# Side-chain variants of an antibody Fv against the cation-independent mannose-6-phosphate receptor

The target is a segment of the bovine cation-independent mannose-6-phosphate receptor (UniProt P08169).

Target sequence: LLCGVSDGKQRFDLSALARHSELEQNWEAVDGSQREAEKKHFFINICHRVLQTGQARGCPEDAAVCAVDKNGSKNLGRFISSPTREKGNIQLSYSDGDECGGGQKIITNITLMCKPGDLESAPVLTTSRADGCFYEFEWRTAAACVL

Starting Fv, numbered sequentially along each chain: VH: QVQLVQSGAEVKKPGASVKVSCKAFGYTFTVYYMHWVRQAPGQGLEWVGWINPDKGGTAYAQKFQGRVTMTRDTSISTAYMELSRLRSDDTAVYYCAREPWYSYGFFDSWGQGTMVTVSS VL: DIQMTQSPSSVSASVGDRVTIACQASQYITNYLNWYQQRPGKAPQLLIYAASSLQSGVPSRFSGSGSGTDFTLTINSLQPEDFATYYCQQSYKIPYTFGGGTKLEIK

Here is the predicted structure of the unmutated complex.
């Protein structure tokens, strides 16, 4: 598996966003549309499983995205595919998450968009499908810019 | 008022099993993790594991893997810990303790403790 | 597993004294460190969570400090009811682990 993508002329590398050490922190997003007691918190890593520390300490070992809410922790997808180019952006598709009904497993897509000079941004939840089987995040970051 | 009431003391022989109950009062049972923590006589505290009572998900300390089972019955707001293949060093007071589902991992209420004595 | 080392294992002090108890984690735990008081024959009771946040109903003479690996519980102006055993506990990573305890005895 690669943490980047090349189309023969342009090369992209997302490694700066990966968190490997328990001294680091997972990237975080919150579904702010929920009441406080029902809030869903998302812990995200790039090209690596989430760190099982702090508020993510109960996350499944192999999740690259983990949701935590009053129902516990869920695997929202694993890092088992390399990033791809998607119409000028970079897409990470994390698949083979927890079961979500009808034999389906949760998939999470992260669309990374170049924003020069900004490495301190965070991913933003843009889709949470009602069946619980699909999640989508957008992330504007310098890490998504051509090398 | 929040209260956790545990089942009474147990005396068991080595090789047996014990099942301790913890009934919750005064709060919504399913929005707090239930933990079990034990304390051997004259010793410190040792975490055994947790159960999320809403969905039943568990995690156990490695030394208890394969010997402990945590369950719950949400209709009566009760958590259970069953420990099998008992040995003398399992003699301890077993506490249940609750943790808010999204917190710094602290136990804000404890049961009174259940003494489990394992002797031949 | 994260080992929690508590010192001293016991301390002898008088009513009115200031006592400091130390707790050290074997790795960084940020502020996921909690303190409990246990009186003889009783269940532990939460004093401080997140290193420095005082639990509701706990007297202000108790305070906690620290972050990372080194943490301190301070009791200002000891009262007779403070003679008990104190435990630190990390919740940064499962399994949760406790320090070995500090027994605070009357001098």
């Amino acid at each position: 598996l690669l943490c980047g993508v090349s189309d023969g002329k342009q090369r992209f590398d997302l490694s700066a966003l990966a968190r490997h050490s328990e001294l680091e922190q997972n990237w975080e997003a919150v579904d702010g549309s929920q009441r406080e007691a029902e809030k869903k918190h998302f812990f995200i890593n790039i090209c690596h499983r989430v760190l099982q520390t702090g508020q993510a300490r109960g996350c499944p070992e192999d999740a690259a995205v983990c949701a935590v809410d009053k129902n516990g922790s869920k695997n929202l997808g694993r890092f088992i595919s390399s990033p791809t180019r998607e119409k000028g952006n970079i897409q990470l598709s994390y698949s083979d998450g927890d079961e979500c009904g009808g034999g389906q497993k949760i998939i999470t897509n992260i669309t990374l968009m170049c924003k020069p000079g900004d490495l301190e941004s965070a991913p933003v939840l843009t889709t949470s499908r009602a069946d619980g089987c699909f999640y989508e995040f957008e992330w504007r970051t310098a890490a998504a810019c051509v090398l | 008022q929040v209260q956790l009431v545990q089942s009474g003391a147990e005396v068991k022989k080595p090789g047996a099993s014990v099942k301790v109950s913890c009934k919750a009062f005064g709060y919504t049972f399913t929005v707090y993790y239930m933990h079990w923590v034990r304390q051997a006589p004259g010793q410190g505290l040792e975490w055994v594991g947790w159960i999320n009572p809403d969905k039943g998900g568990t995690a156990y300390a490695q030394k208890f893997q394969g010997r402990v089972t945590m369950t719950r019955d949400t209709s009566i707001s009760t958590a259970y810990m069953e420990l099998s293949r008992l040995r003398s060093d399992d003699t301890a007071v077993y506490y249940c303790a609750r943790e808010p589902w999204y917190s710094y991992g602290f136990f804000d209420s404890w049961g009174q403790g259940t003494m489990v004595t394992v002797s031949s | 597993d994260i080992q929690m080392t508590q010192s001293p294992s016991s301390v002898s002090a008088s009513v009115g004294d200031r006592v400091t108890i130390a707790c050290q984690a074997s790795q960084y735990i940020t502020n996921y460190l909690n303190w409990y008081q246990q009186r003889p024959g009783k269940a532990p009771q939460l004093l401080i969570y997140a290193a420095s946040s005082l639990q509701s109903g706990v007297p202000s003479r108790f305070s906690g400090s620290g972050s990372g690996t080194d943490f301190t519980l301070t009791i200002n102006s000891l009262q007779p009811e403070d003679f008990a055993t104190y435990y630190c506990q990390q919740s940064y990573k499962i399994p949760y682990t406790f320090g070995g305890g500090t027994k605070l005895e009357i001098k």

All structures and changes in binding described here are computed predictions, not experimental observations.

## 1. Light tyrosine 92 to methionine

Light Tyr92, in CDR-L3, lies against target loop residues Thr53 and Gly54 and hydrogen-bonds to the backbones of Glu22 and Gly54. Methionine is predicted to be strongly deleterious. No reliable binding pose emerges, suggesting that a flexible chain cannot replace the flat ring.

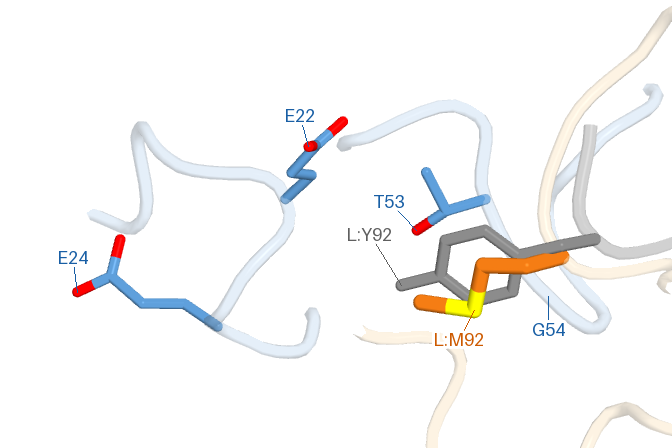
Light tyrosine 92 (old side chain, gray) to methionine (new, orange), with target Glu22, Glu24, Thr53 and Gly54 (blue). Only one of the repeated predictions is pictured each time, with dashes for its possible hydrogen bonds; a bond that most other predictions lack is treated as absent in the text.

## 2. Heavy tryptophan 101 to tyrosine

Heavy Trp101, in CDR-H3, contacts target Ala37, His41, Val68, Asp69 and Lys70. Predicted affinity is probably lower with tyrosine, and the parent stays. The smaller ring sits against target Lys70, Asn71 and Gly72, and some light-chain contacts with Glu22 and Leu23 disappear. Tryptophan may span this patch better.

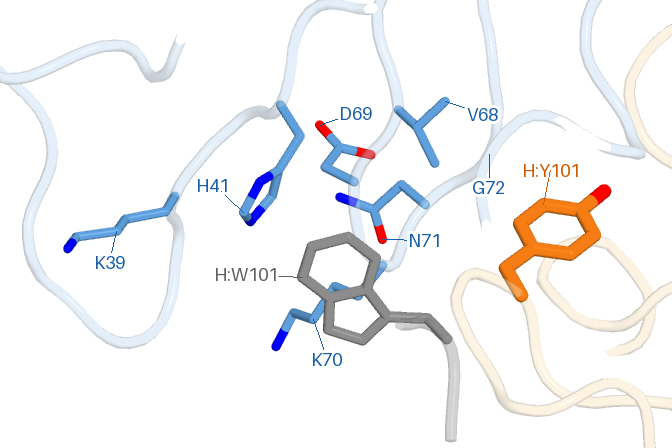
Heavy tryptophan 101 to tyrosine, with target His41 and Val68 through Gly72.

## 3. Heavy glutamate 99 to methionine

Heavy Glu99, in CDR-H3, forms a salt bridge with target Arg57. Methionine is predicted to impair binding severely. The Fv cannot be placed with confidence, plausibly because the arginine loses its countercharge.

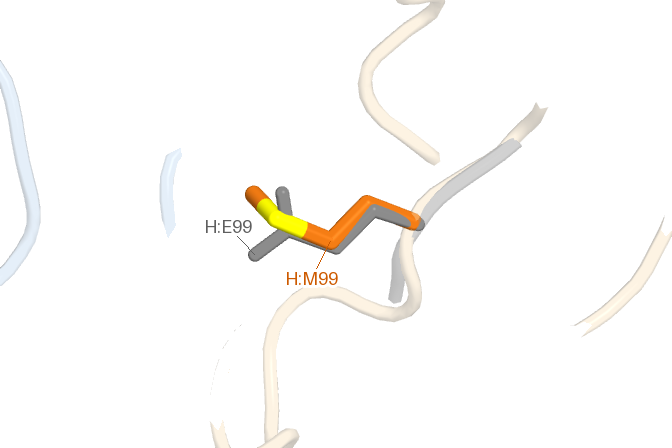
Heavy glutamate 99 to methionine, with the parent overlaid on the new pose.

## 4. Light tyrosine 92 to alanine

This edit removes the light-chain ring that covers target Thr53 and Gly54. Predicted affinity is far lower, and the binding geometry is uncertain. Alanine retains the backbone groups that could bond to Gly54, so side-chain packing appears necessary too.

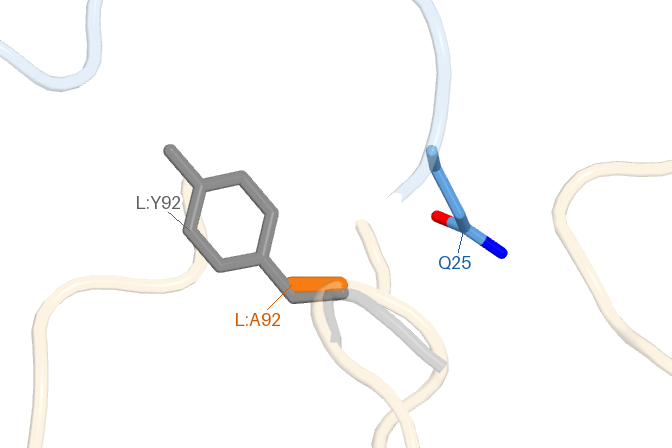
Light tyrosine 92 to alanine, with target Gln25 and the parent overlaid on the new pose.

## 5. Light tyrosine 92 to tryptophan

A larger ring replaces light Tyr92, which touches target Glu22, Thr53 and Gly54. The edit is predicted to be slightly beneficial, and this variant becomes the parent. Trp92 keeps the packing and the Gly54 backbone bond but loses the bond to Glu22. Its broader face probably compensates, since glycine leaves the loop backbone accessible.

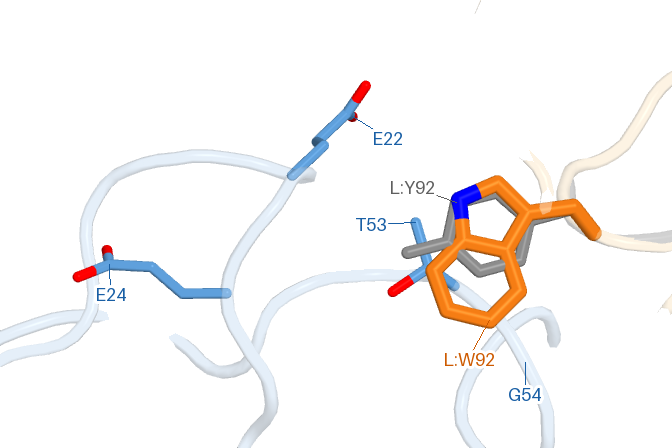
Light tyrosine 92 to tryptophan, with target Glu22, Glu24, Thr53 and Gly54.

## 6. Light threonine 30 to arginine

Light Thr30, in CDR-L1, has no persistent contact with the target. Arginine is predicted to improve binding and is carried forward. It only grazes target Gln25, so the contacts do not explain the gain.

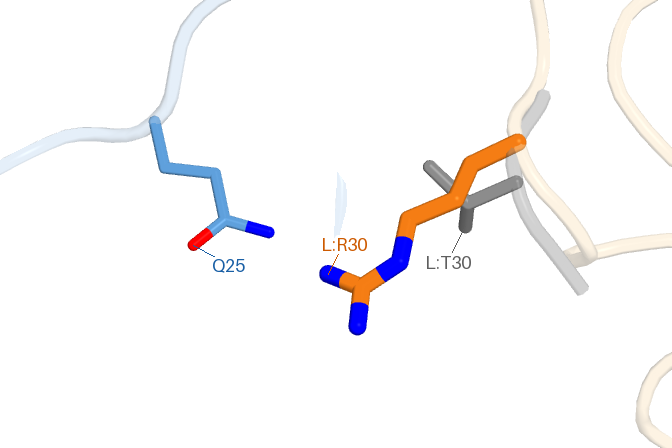
Light threonine 30 to arginine, with target Gln25.

## 7. Heavy valine 31 to glutamate

Heavy Val31, in CDR-H1, makes marginal contact with target Lys70. Glutamate is predicted to be neutral and is not kept. It rests against target Ala37 without pairing with the lysine. Changes elsewhere may cancel: heavy Asp54 gains a hydrogen bond to target Asn71, while light Lys93 loses its salt bridge to target Glu22.

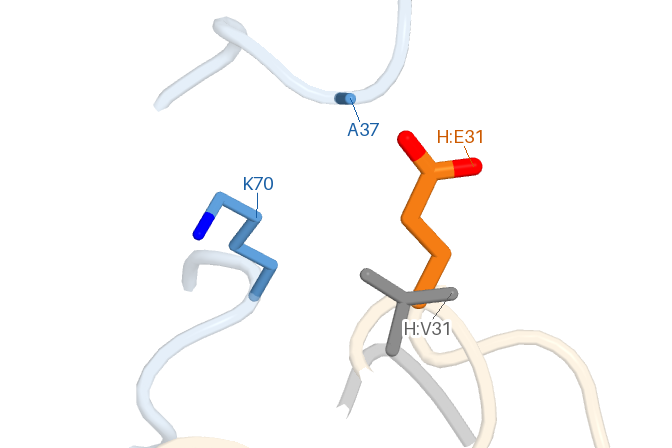
Heavy valine 31 to glutamate, with target Ala37 and Lys70.

## 8. Light tryptophan 92 to threonine

Light Trp92 covers target Thr53 and Gly54. With threonine, predicted affinity falls sharply and no dependable pose is found. A short, branched side chain presumably lacks the surface that either aromatic residue offers this loop.

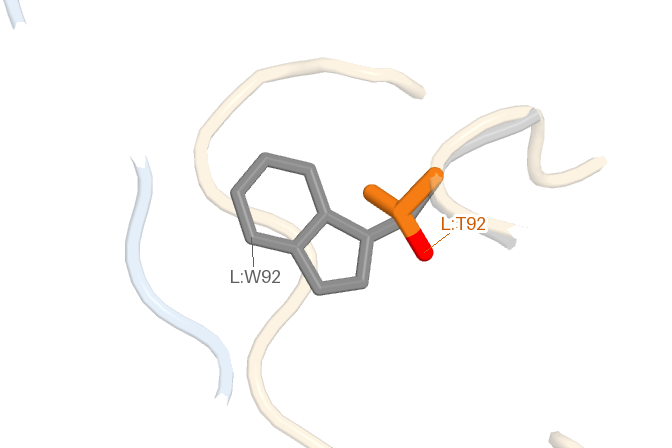
Light tryptophan 92 to threonine, with the parent overlaid on the new pose.

## 9. Heavy tyrosine 102 to isoleucine

Heavy Tyr102, in CDR-H3, hydrogen-bonds to target His41 and nestles against His41, Phe43 and Gln55. Isoleucine is predicted to be highly deleterious. It touches target His41 and Val68 but loses Phe43, Gln55 and the hydrogen bond. This strand surface seems to favor a ring with a polar tip.

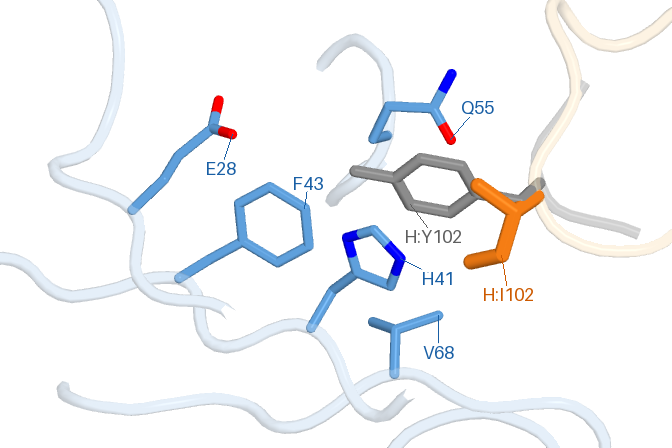
Heavy tyrosine 102 to isoleucine, with target His41, Phe43, Gln55 and Val68.

## 10. Light serine 91 to isoleucine

Light Ser91, in CDR-L3, hydrogen-bonds through its backbone to target Arg57. Predicted affinity is much lower with isoleucine. No trustworthy pose results; the added bulk may crowd the arginine's site or distort the loop.

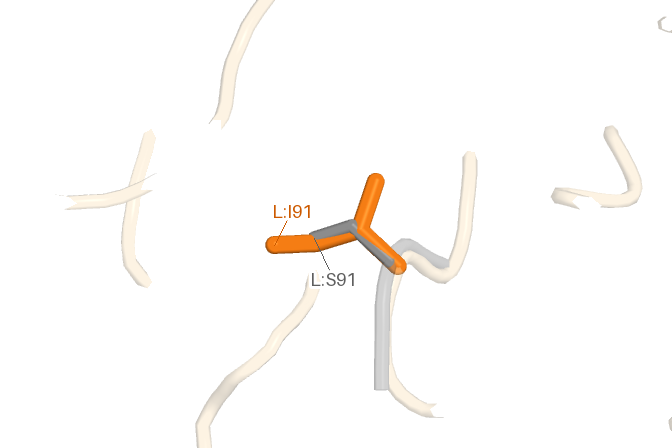
Light serine 91 to isoleucine, with the parent overlaid on the new pose.

## 11. Heavy valine 31 to aspartate

Heavy Val31 only brushes target Lys70 in the parent. Aspartate is predicted to be beneficial and is retained. It forms a salt bridge with Lys70, while heavy Asp54 bonds to target Asn71 and light Ile94 meets target Arg57. Given the neutral result for glutamate, the placement of the charge probably matters.

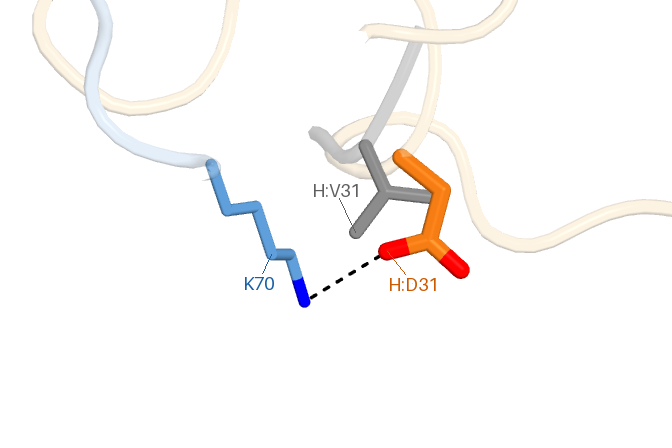
Heavy valine 31 to aspartate, with target Lys70.

## 12. Heavy aspartate 54 to histidine

Heavy Asp54, in CDR-H2, touches and hydrogen-bonds to target Asn71. Histidine leaves predicted affinity about the same, so the parent stands. It preserves these interactions and also reaches target Lys70, suggesting that a negative charge is dispensable here.

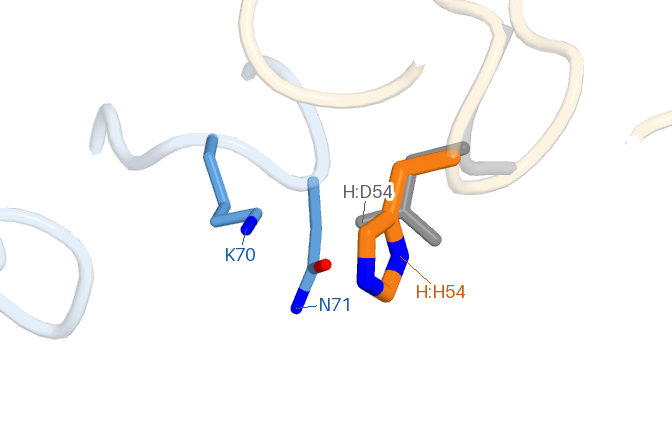
Heavy aspartate 54 to histidine, with target Lys70 and Asn71.

## 13. Heavy aspartate 54 to glutamine

A longer, uncharged amide replaces heavy Asp54, the hydrogen-bond partner of target Asn71. The edit is predicted to be neutral and is not adopted. Glutamine lies against target Lys70 and Asn71 without that bond, so added packing may offset the loss.

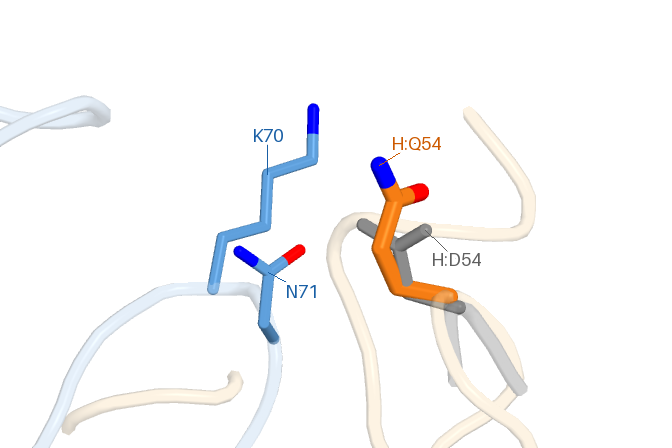
Heavy aspartate 54 to glutamine, with target Lys70 and Asn71.

## 14. Heavy tryptophan 101 to tyrosine and tyrosine 102 to asparagine

Together, heavy Trp101 and Tyr102 cover target His41, Phe43, Gln55 and Val68 through Lys70. The combined edits are predicted to impair binding greatly. Tyr101 gains hydrogen bonds to the target backbone, but Asn102 keeps only the bond to His41, and heavy Asp31 loses its salt bridge. Polar contacts apparently cannot replace the aromatic packing, although neither edit's share is isolated.

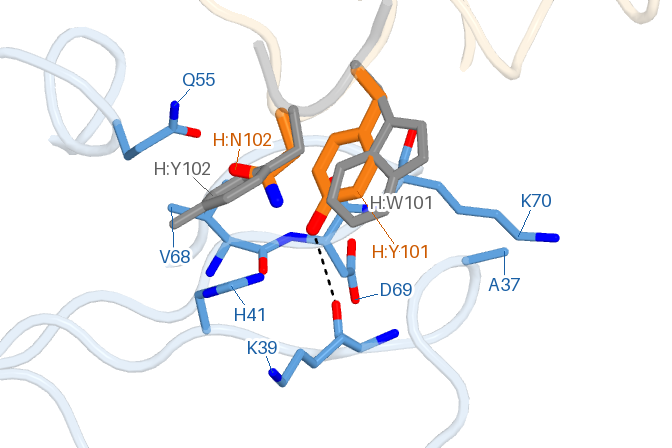
Heavy tryptophan 101 to tyrosine and tyrosine 102 to asparagine, with target Lys39, His41, Gln55 and Val68 through Lys70.

## 15. Heavy serine 103 to leucine

The backbone of heavy Ser103, in CDR-H3, hydrogen-bonds to target Gln55 and Arg57. Leucine gives far lower predicted affinity. It leans on Gln55 without those bonds, and heavy Asp31 no longer pairs with target Lys70. The larger side chain likely shifts how the heavy chain sits.

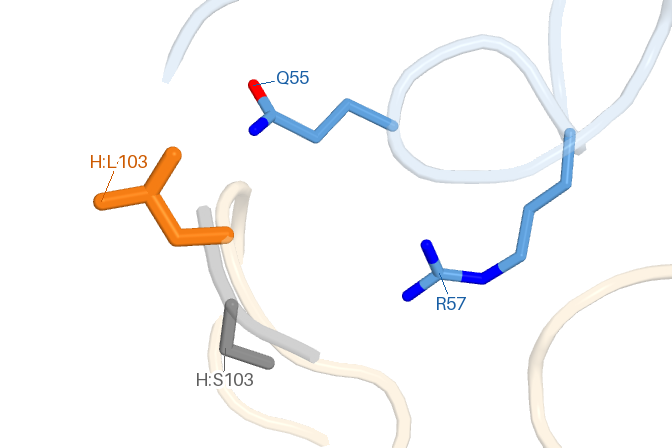
Heavy serine 103 to leucine, with target Gln55 and Arg57.

## 16. Heavy aspartate 54 to asparagine and alanine 59 to arginine

In CDR-H2, heavy Asp54 bonds to target Asn71, whereas heavy Ala59 has no stable target contact. Predicted affinity is higher, and this variant becomes the parent. Asn54 contacts target Lys70 and Asn71 and bonds to the Lys70 backbone. Arg59 rests on target Gly58 and bonds to the backbones of Gly58 and Cys59. Both side chains can donate hydrogen bonds to exposed loop carbonyls, which may explain the gain, but neither can be credited alone.

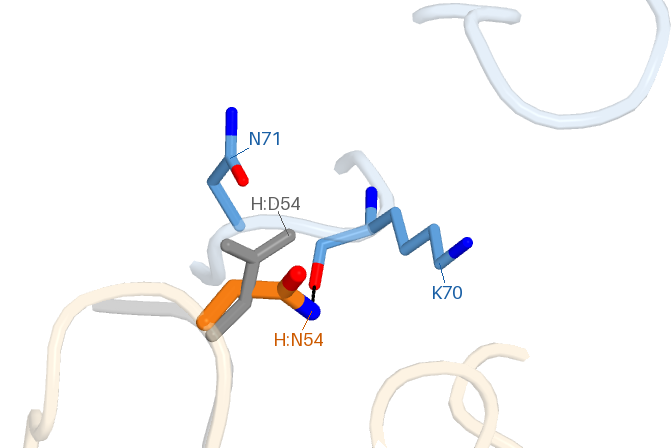
Heavy aspartate 54 to asparagine, with target Lys70 and Asn71.

## 17. Heavy serine 103 to tryptophan

An indole replaces the hydroxyl of heavy Ser103, whose backbone engages target Gln55 and Arg57. The edit is predicted to be strongly deleterious. Trp103 contacts target His41, Phe43 and Gln55 and keeps the Arg57 bond, but the Gln55 bond is lost, as are those from heavy Asn52 and Asn54 to the target Lys70 backbone. As with leucine, bulk appears to displace other contacts.

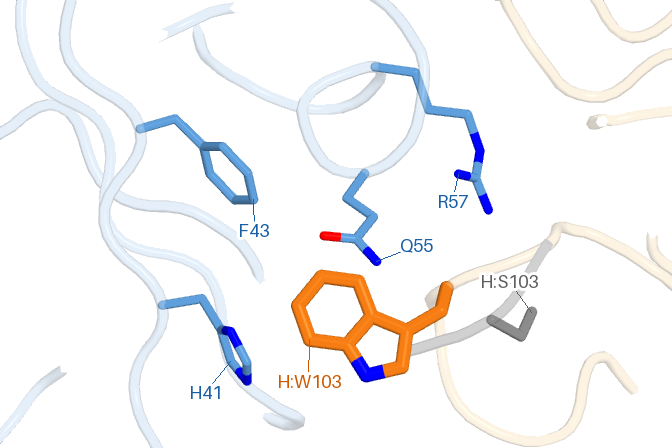
Heavy serine 103 to tryptophan, with target His41, Phe43, Gln55 and Arg57.

## Final design and what the predictions favor

Variant 16 is the best overall, with far higher predicted affinity than the start. It carries light Arg30 and Trp92 with heavy Asp31, Asn54 and Arg59.

Final sequence: VH: QVQLVQSGAEVKKPGASVKVSCKAFGYTFTDYYMHWVRQAPGQGLEWVGWINPNKGGTRYAQKFQGRVTMTRDTSISTAYMELSRLRSDDTAVYYCAREPWYSYGFFDSWGQGTMVTVSS VL: DIQMTQSPSSVSASVGDRVTIACQASQYIRNYLNWYQQRPGKAPQLLIYAASSLQSGVPSRFSGSGSGTDFTLTINSLQPEDFATYYCQQSWKIPYTFGGGTKLEIK

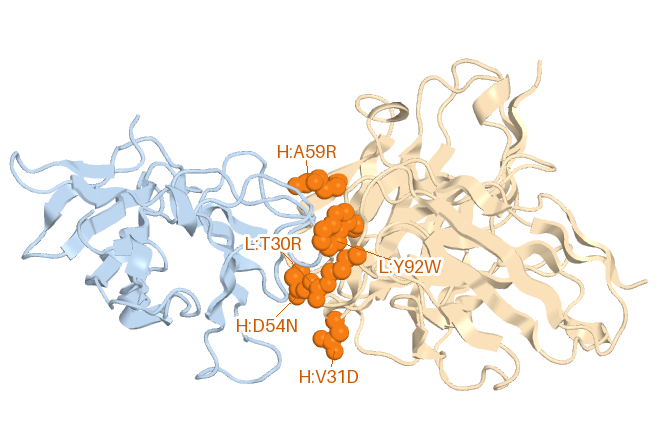
The final complex, with the target pale blue, the Fv pale orange and side chains that differ from the start as orange spheres.

The predictions favor an interface built around the target loop from Thr53 to Cys59. Target Arg57 is held by an acid at heavy 99, by light Tyr96, and by the backbones of light 91 and heavy 103, where small serines are preferred. Target Thr53 and Gly54 call for an aromatic residue at light 92, with tryptophan slightly ahead. The strand surface around target His41 favors heavy Tyr102 and probably Trp101.

Around this core, the predictions favor aspartate at heavy 31 opposite target Lys70, the hydrogen-bond donors heavy Asn54 and Arg59 taken together, and, for unclear reasons, light Arg30. They argue against removing the charge at heavy 99, replacing the rings at light 92 or heavy 102 with nonaromatic side chains, and adding bulk at light 91 or heavy 103, even when it brings new contacts.